Student: The target is a bacterial DUF6998 domain-containing protein.

Target sequence: MDILAEVKALAVEYHELTGKPLGATGEIGEFEAAEKMGLTLEGARSVGYDATRREGPYRKIQIKSRWKRGGRKWGRVSKIDISKEFDSVMLVLMRGDYEVHEIWEAERHAVVDRLKEPGSKSRNERGQMGVSQFKSIAQKVWPTN

Starting minibinder: DEELRRVIRELRRLLRNGKPDDPETRRRLRKFKKKLRFLLALYIYRKYGSGGSDEEAAETAERLAANNADDDDDDDDDQ

Structure prediction before any mutation:
């Protein structure tokens, strides 16, 4: 069995038996983004981004991940620190079995503008937005048509 | 890869056979989870990384854990 598939199965079983996440959603999401979008994951030396795209204008990519566990909503994208150096944010959405549902990508400027819109402590002070809010400023990049 | 598979098997065994309320079982679960996350990060960066030593992968694993700690949190408060 593929080792990533074994990790996904373990994560599902862990949650079913304990009610808690295994804690590997981010790692699984980075694996999936790199595999599906052809990214290079960066080592300890990178600051503010998780991956690089080989070509094109959006080369420094922050990867965020959400797992729809136990029939729950997608929730909020974890804190995006706009003080850091990145060109885009890529959101990996995974179903209850950790299979990728969709991958979305938003340009830096769109993320910054949305987080700075007044009226929300979550956005303005904590750097968080809902998955539906993120999609409204992003493009679906996987699956491709 | 063999060590990662071994840790997966040990965690699965502990989950299925352990007593979830037992403090020793919970301690062992936390220990294996930490080891699993480190080994998974190492596996991932060996496959898709720009290259590097096991030492570089370990540093990356710690940064990944810090950056992604709340990816597994329930941030949808139903209050």
């Amino acid at each position: 069995m593929d080792i990533l598939a074994e990790v996904k199965a373990l994560a599902v079983e862990y949650h079913e038996l304990t009610g808690k996440p295994l804690g590997a959603t981010g790692e699984i999401g980075e694996f999936e983004a790199a595999e599906k979008m052809g990214l290079t994951l960066e080592g300890a030396r990178s600051v503010g981004y998780d991956a690089t795209r080989r070509e094109g204008p959006y080369r420094k990519i922050q990867i965020k991940s959400r797992w729809k566990r136990g029939g729950r909503k997608w929730g909020r994208v974890s804190k995006i620190d706009i003080s850091k150096e990145f060109d885009s944010v890529m959101l990996v959405l995974m179903r209850g079995d950790y299979e990728v549902h969709e991958i979305w990508e938003a340009e830096r400027h769109a993320v910054v503008d949305r987080l700075k819109e007044p009226g929300s402590k979550s956005r303005n002070e904590r750097g968080q937005m809902g998955v539906s809010q993120f999609k409204s400023i992003a493009q679906k990049v996987w699956p491709t048509n | 890869d063999e060590e990662l598979r071994r840790v997966i098997r040990e965690l699965r065994r502990l989950l299925r056979n352990g007593k979830p309320d037992d403090p020793e079982t919970r301690r062992r679960l936390r220990k294996f989870k930490k080891k699993l996350r480190f080994l998974l990060a190492l596996y991932i960066y060996r496959k898709y990384g720009s290259g590097g030593s096991d030492e570089e992968a370990a540093e990356t694993a710690e940064r990944l854990a810090a950056n992604n700690a709340d990816d597994d949190d329930d941030d949808d408060d139903d209050q």

Tutor: Every structure and binding change here is a computational prediction, unconfirmed by measurement.

Student: The first step makes K33L, L40H, G49E and D76E in the binder. Is that deleterious to binding?

Tutor: Yes, it is predicted to be severely deleterious, so the starting design remains the baseline. Binder K33 lies against target Y14 and L22 and hydrogen-bonds to the P21 backbone, while binder L40 rests on target V7 and E27. The variant cannot be placed reliably, leaving its contacts unknown. A polar histidine may fit poorly at 40, but no mutation is isolated.

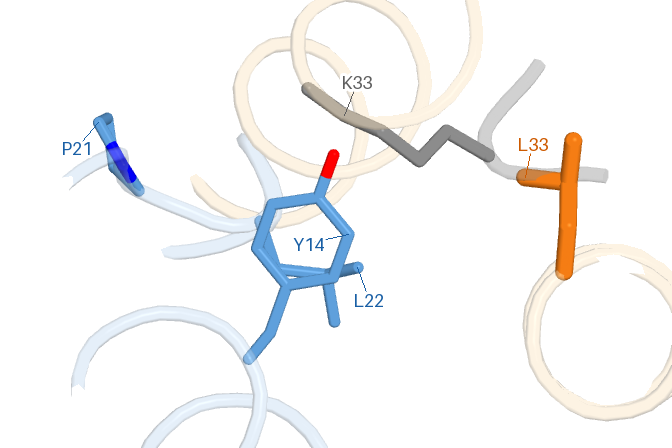
K33L overlaid on the earlier pose, with the old side chain gray, the new one orange, and target Y14, P21 and L22 blue. In every panel, a dashed line is a polar contact in that particular model; the text follows the consensus of the predictions, so the two can differ.

Student: How does the I8W, K33N variant bind compared with the baseline?

Tutor: More weakly, by prediction. In binder helix 1, W8 keeps the contact with target L10 and adds E6 and V7. In helix 2, the shorter N33 holds target L22 but loses Y14 and P21. Binder R12 also loses its salt bridge to target E13. The tryptophan's extra contacts do not add up to a better design.

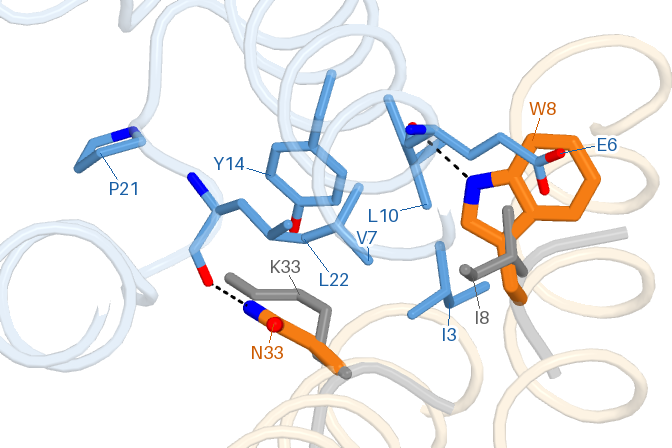
I8W and K33N, with target E6, V7, L10, Y14, P21 and L22.

Student: Verdict on K33R with D71E?

Tutor: Predicted beneficial, and this becomes the baseline. Binder R33 keeps target Y14 and L22, moving its hydrogen bond to the L22 backbone. In helix 3, E71 keeps target T25 and S78 while trading S65 and R66 for G26 and K64. Both mutations preserve charge and extend reach, which may improve the fit, though either could be responsible.

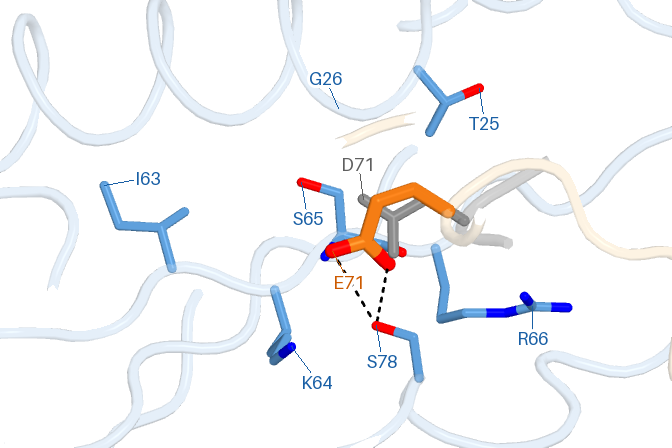
D71E, with target T25, G26, K64, S65, R66 and S78.

Student: Summarise the binding consequence of R5Y, R63Y, N68R and D70Q.

Tutor: Reduced binding is expected, so the baseline stays. Binder Y5 still touches target I3 but cannot form arginine's salt bridge to E6. Binder R68 gains a salt bridge to target E30 yet leaves G26, and binder E71 slips off target T25 and G26. Either region could account for the decline.

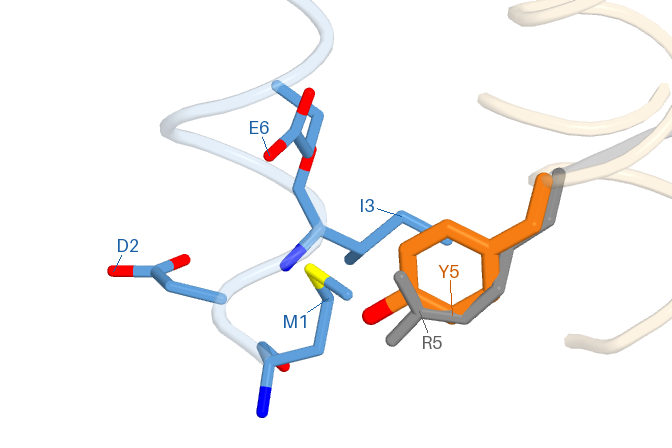
R5Y, with target M1, D2, I3 and E6.

Student: Which direction does affinity move with Y48F and D75E?

Tutor: Predicted affinity stays put, and neither is kept. Like the tyrosine, binder F48 sits among target F31, A34, E35 and L41, with a backbone hydrogen bond to L41, so the hydroxyl looks dispensable. In the binder's acidic tail, E75 loses the salt bridge to target R76 at no evident cost.

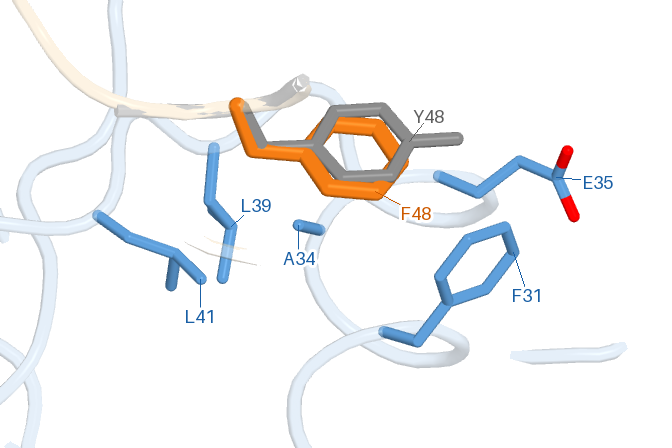
Y48F, with target F31, A34, E35 and L41.

Student: Are R37M, L40G, L64Q and Q79N together deleterious?

Tutor: Yes, the predicted loss is large, and they are discarded. Binder M37 lies along target L22, G23 and A24, but lacks arginine's salt bridge to E27 and hydrogen bond to the G23 backbone. Binder G40 has no side chain to cover target V7 and E27. Binder positions 64 and 79 hardly engage the target, so the helix 2 mutations are the likelier cause.

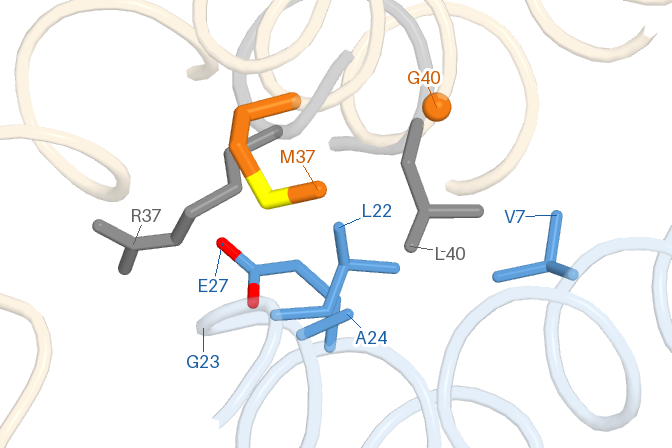
R37M and L40G, with target V7, L22, G23, A24 and E27.

Student: Describe how the L64Y, D72S variant binds relative to the baseline.

Tutor: It is modelled to bind more weakly and is set aside. Binder Y64 gains contact with target E27 and a hydrogen bond to E30. However, binder D72 nestles against target P21, G23 and T25, hydrogen-bonding to T25 and the A24 backbone, and serine gives all that up. A carboxylate suits the exposed backbone at the start of a target helix, so its loss plausibly dominates.

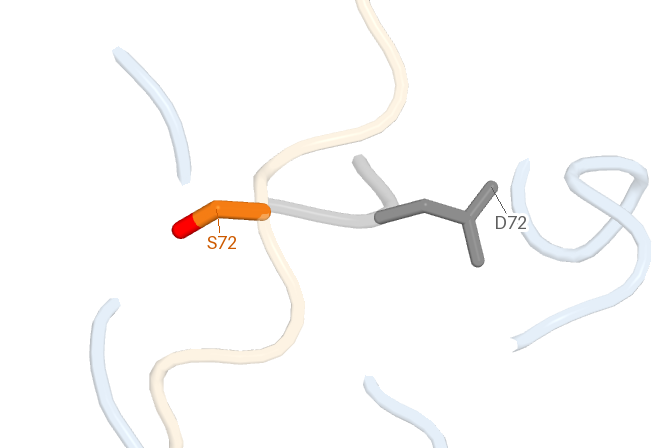
D72S, with the old binder overlaid on the new pose and no target residue near enough to draw.

Student: What is the verdict on L11M and T60I?

Tutor: Neutral in the prediction, leaving the baseline as it is. Binder M11 keeps target L10 and reaches Y14. Binder I60 stays on target G43 but loses threonine's hydrogen bond to the A44 backbone. A gain and a loss may cancel, or both may be minor.

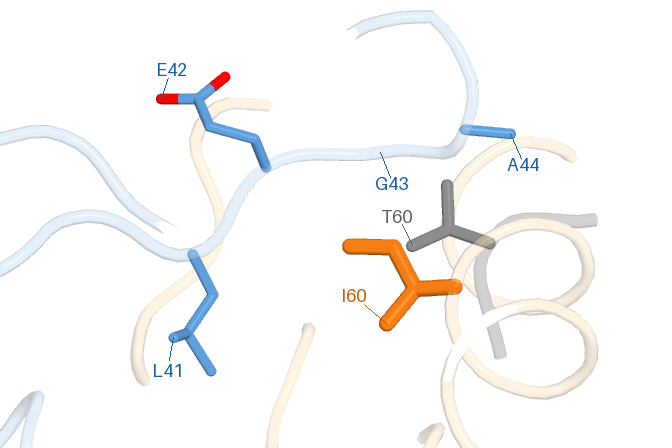
T60I, with target L41, E42, G43 and A44.

Student: Sum up what L29V, S50V, E59R and D73R do to binding.

Tutor: Computed binding is unaltered, so none is adopted. Binder V50 adds contacts with target E42 and R45 and retains the hydrogen bond to L41, which needs only backbone atoms. Binder R73 hydrogen-bonds through its backbone to target R66 and R69, but brings positive charge near target R76, perhaps offsetting that. Binder V29 and R59 only graze the surface.

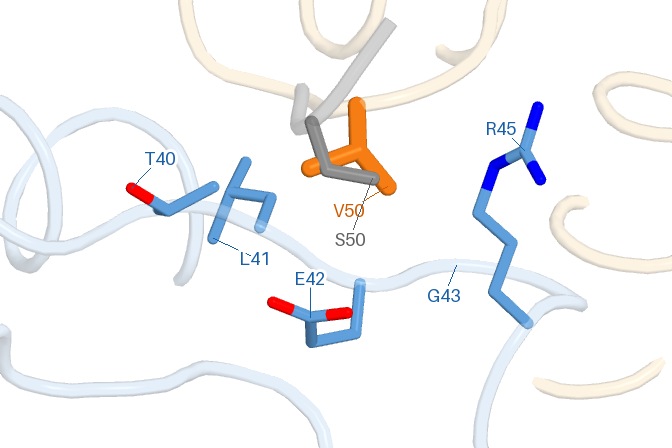
S50V, with target L41, E42 and R45.

Student: Which way does affinity go with R5F and D77E?

Tutor: Nowhere, according to the prediction, and the baseline holds. Binder F5 leans on target M1 and I3 and gives up the E6 salt bridge, but binder R12 forms one instead. Binder E77 preserves the pairing with target R76. Arginine at 5 therefore seems replaceable.

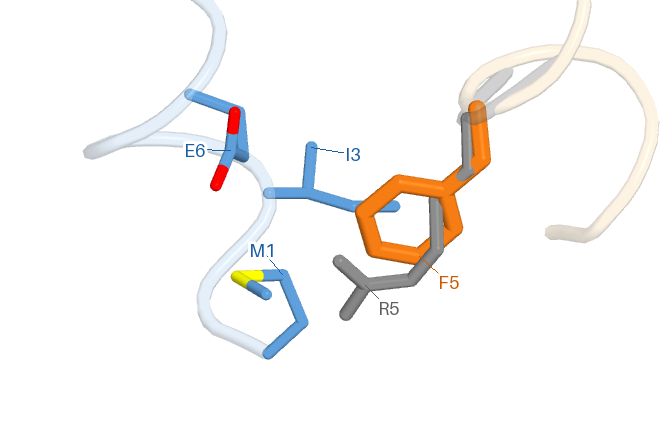
R5F, with target M1, I3 and E6.

Student: Is K47V with L64Y deleterious?

Tutor: No, it is predicted to be neutral, and is not kept. The short binder V47 largely withdraws from target F31, while binder Y64 now hydrogen-bonds to the target E42 backbone. Since L64Y is tolerated here, D72S looks more responsible for the earlier decline, although the tyrosine's contacts differ between the two variants.

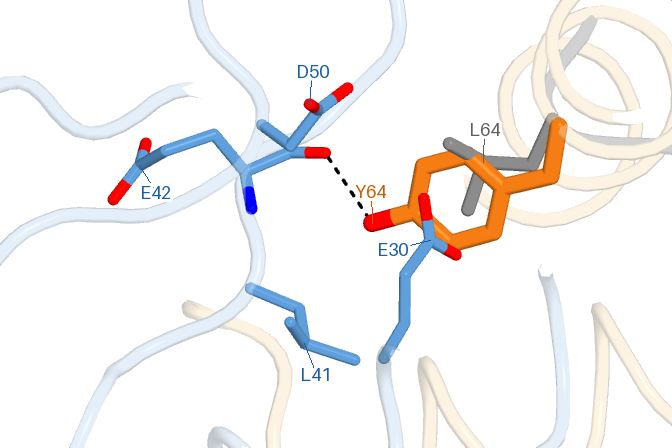
L64Y, with target E30, L41, E42 and D50.

Student: How does the D75E, D76N variant compare with the baseline?

Tutor: It is expected to bind about equally, so nothing changes. Binder positions 75 and 76 exchange salt bridges to target R76 and R72 for hydrogen bonds with target R66, R76 and Q128. Meanwhile binder D77 pairs with target R66 and R69. The tail appears to have several comparable ways of meeting this basic patch.

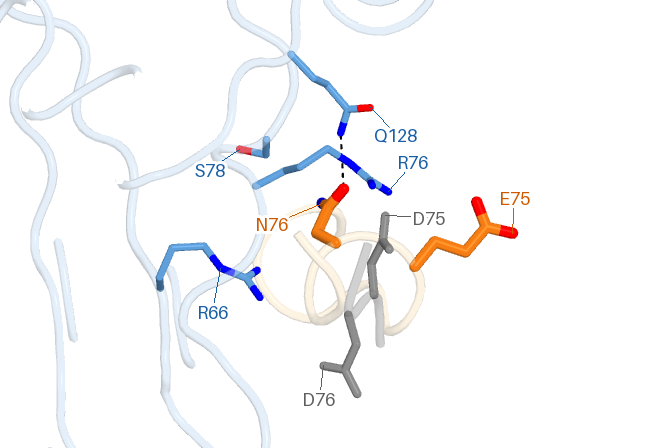
D76N and D75E, with the old binder overlaid on the new pose beside target R66, R76, S78 and Q128.

Student: Your verdict on D1T, A41I, Y45K and E59K?

Tutor: Detrimental, as computed, and they are dropped. Binder I41 gains contact with target E27, but K45 replaces a ring lying on target L41 and G43 with a hydrogen bond to the E42 backbone. Binder K59 leaves target A44, and binder S50 loses its backbone bond to target L41. The hold on this stretch of the target seems to loosen.

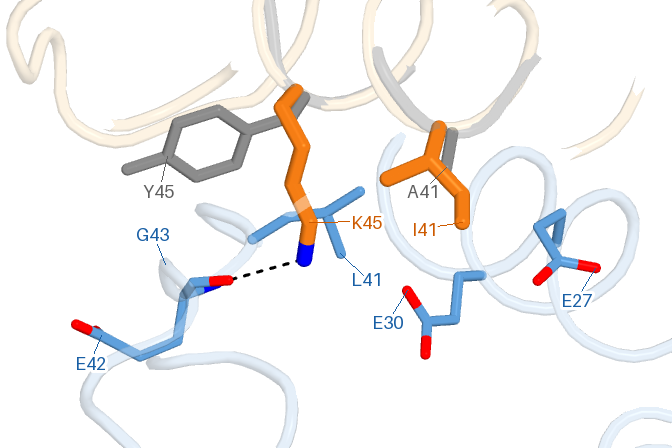
Y45K and A41I, with target E27, E30, L41, E42 and G43.

Student: What is the binding consequence of L40K, I44K, R63I and D72N?

Tutor: Greatly reduced binding is predicted, and the baseline stands. No trustworthy complex emerges, so only the old contacts offer clues. Binder L40 and I44 cover target V7, E27 and F31, where burying lysines could be costly despite the glutamate. D72N also removes the charge beside target T25.

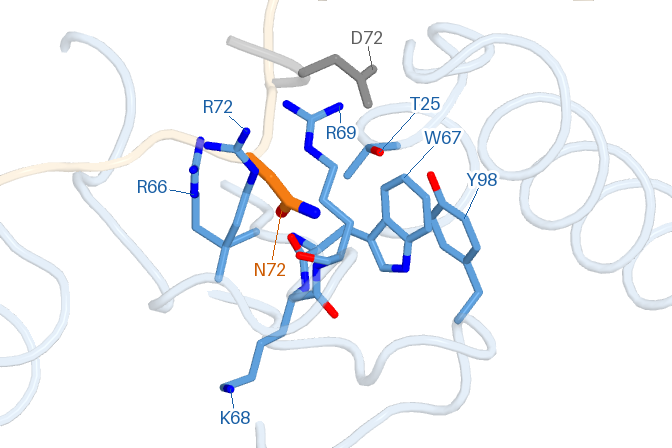
D72N overlaid on the earlier pose, with target T25, R66, R69 and R72.

Student: Where does affinity move with Y43H, I44T, K47R and Y48F?

Tutor: Upward in the prediction, and all four enter the baseline. They surround target F31. Binder H43 touches it along with target I3, and binder T44 keeps it while shifting from target E27 to L41. Binder R47 lies against the ring and adds a salt bridge to target E35, while F48 preserves the tyrosine's contacts. The new bridge is a plausible contributor, but this step cannot apportion credit.

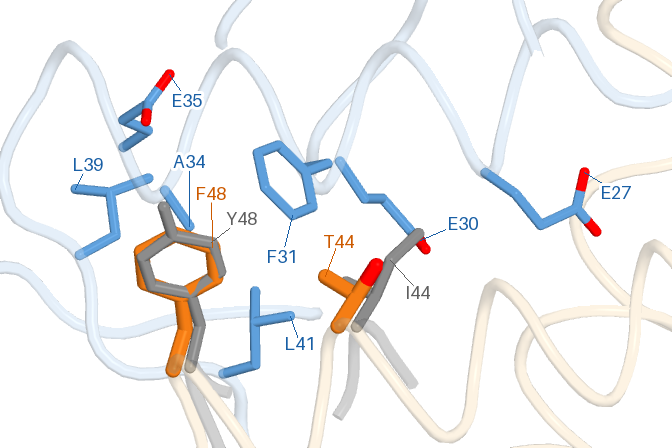
Y48F and I44T, with target E27, F31, A34, E35 and L41.

Student: Is the combination of L11F, T44I, Y45F and E71D deleterious?

Tutor: Yes, by prediction, so it is not carried forward. Binder F11 spreads from target L10 to Y14 and L22, but F45 retains only a faint touch on target L41 and G43. Of the two reversions, I44 trades target L41 for E27, and D71 loses target K64. Binder R33 and R37 also shed contacts, so the cause may be distributed.

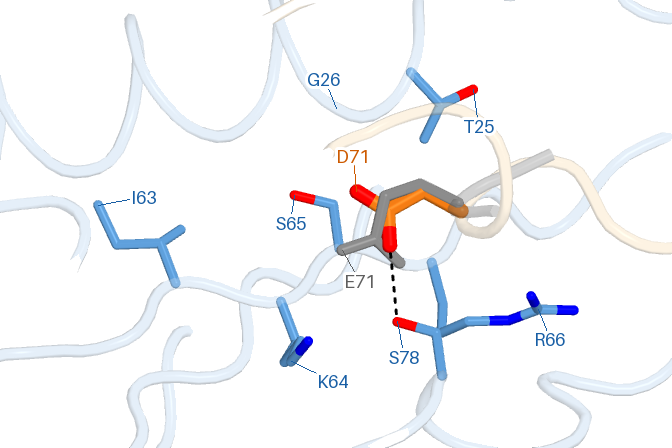
E71D, with target T25, G26, K64, R66 and S78.

Student: Describe how the L15F, E59D, R63S, D78R variant binds.

Tutor: Much as the baseline does, in the model, and it is not adopted. Binder F15 extends from target Y14 to L10, E13 and L17, whereas S63 loses arginine's hydrogen bonds to the target backbone at G43 and A44. These may balance. Binder D59 drifts from target A44, and R78 finds no lasting partner.

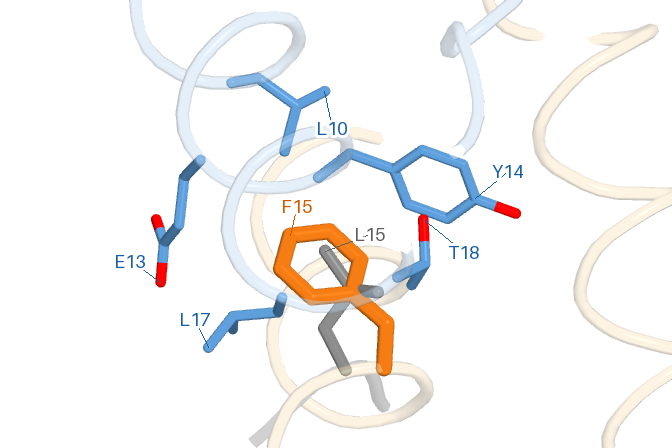
L15F, with target L10, E13, Y14 and L17.

Student: Verdict on E59A with D75E?

Tutor: Predicted neutral, so the baseline is unchanged. Binder A59 mostly loses target A44, while binder E75 gains a salt bridge to target R76. That bridge comes and goes in neutral steps, suggesting it contributes little.

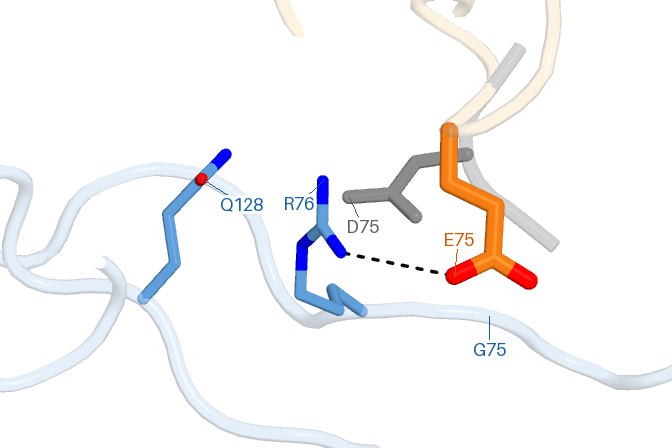
D75E, with target G75, R76 and Q128.

Student: Summarise the effect of L29F and R37H on binding.

Tutor: Predicted binding is reduced, and neither is kept. Binder H37 still hydrogen-bonds to the target G23 backbone, but this shorter, mostly uncharged residue offers target E27 a hydrogen bond in place of a salt bridge. Binder F29 settles on target Y14 as binder R33 loses it. Both the missing charge and competition for that tyrosine could matter.

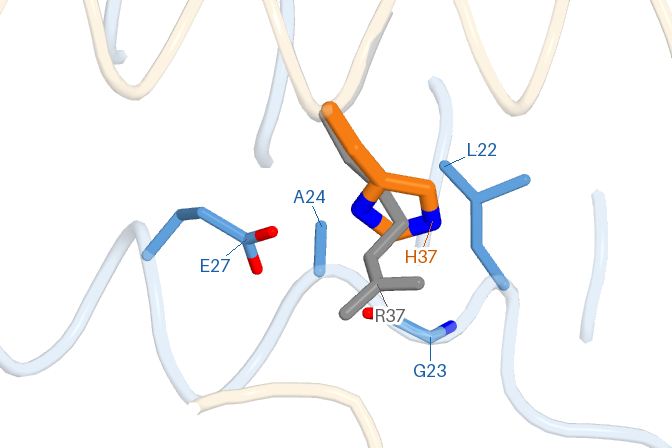
R37H, with target L22, G23, A24 and E27.

Student: Which design comes out best overall?

Tutor: The one carrying K33R, Y43H, I44T, K47R, Y48F and D71E. It is predicted to bind far better than the start, with a confidently modelled interface.

Its sequence: DEELRRVIRELRRLLRNGKPDDPETRRRLRKFRKKLRFLLALHTYRRFGSGGSDEEAAETAERLAANNADEDDDDDDDQ

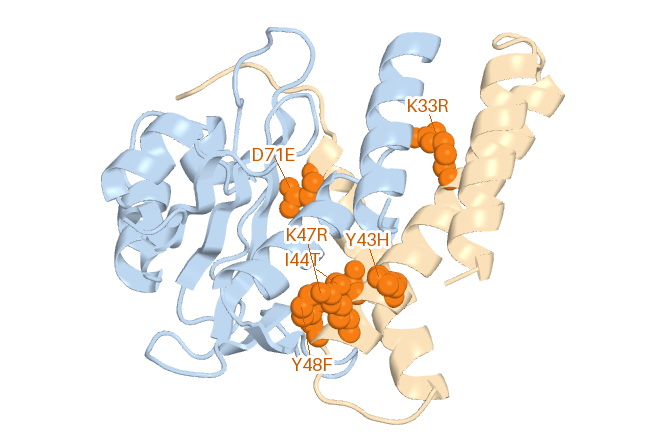
The final complex, with the target pale blue, the binder pale orange, and side chains that differ from the start as orange spheres.

Student: What does this target want from a binder?

Tutor: The mutations come in groups, so individual preferences are inferences. In helix 2, the predictions favor a long basic residue at 33 against target Y14 and L22, arginine at 37 paired with target E27, and leucine at 40. Around target F31 and L41, they favor binder H43, T44, Y45 and an aromatic ring at 48, with R47 reaching target E35.

Helix 1 supplies nonpolar residues at 4, 8, 11 and 15 for target I3, L10 and Y14, plus arginines at 12 and 16 for target E13. In helix 3, the favored residues are glutamate at 71 near target K64 and S78, and aspartate at 72 against target T25. Position 59 and the tail are more forgiving.

The predictions argue against shortening 33 or removing the charge at 37 or 72, and against expecting extra bulk elsewhere to compensate. Above all, they favor keeping binder L40, since every variant with histidine, glycine or lysine there fares far worse.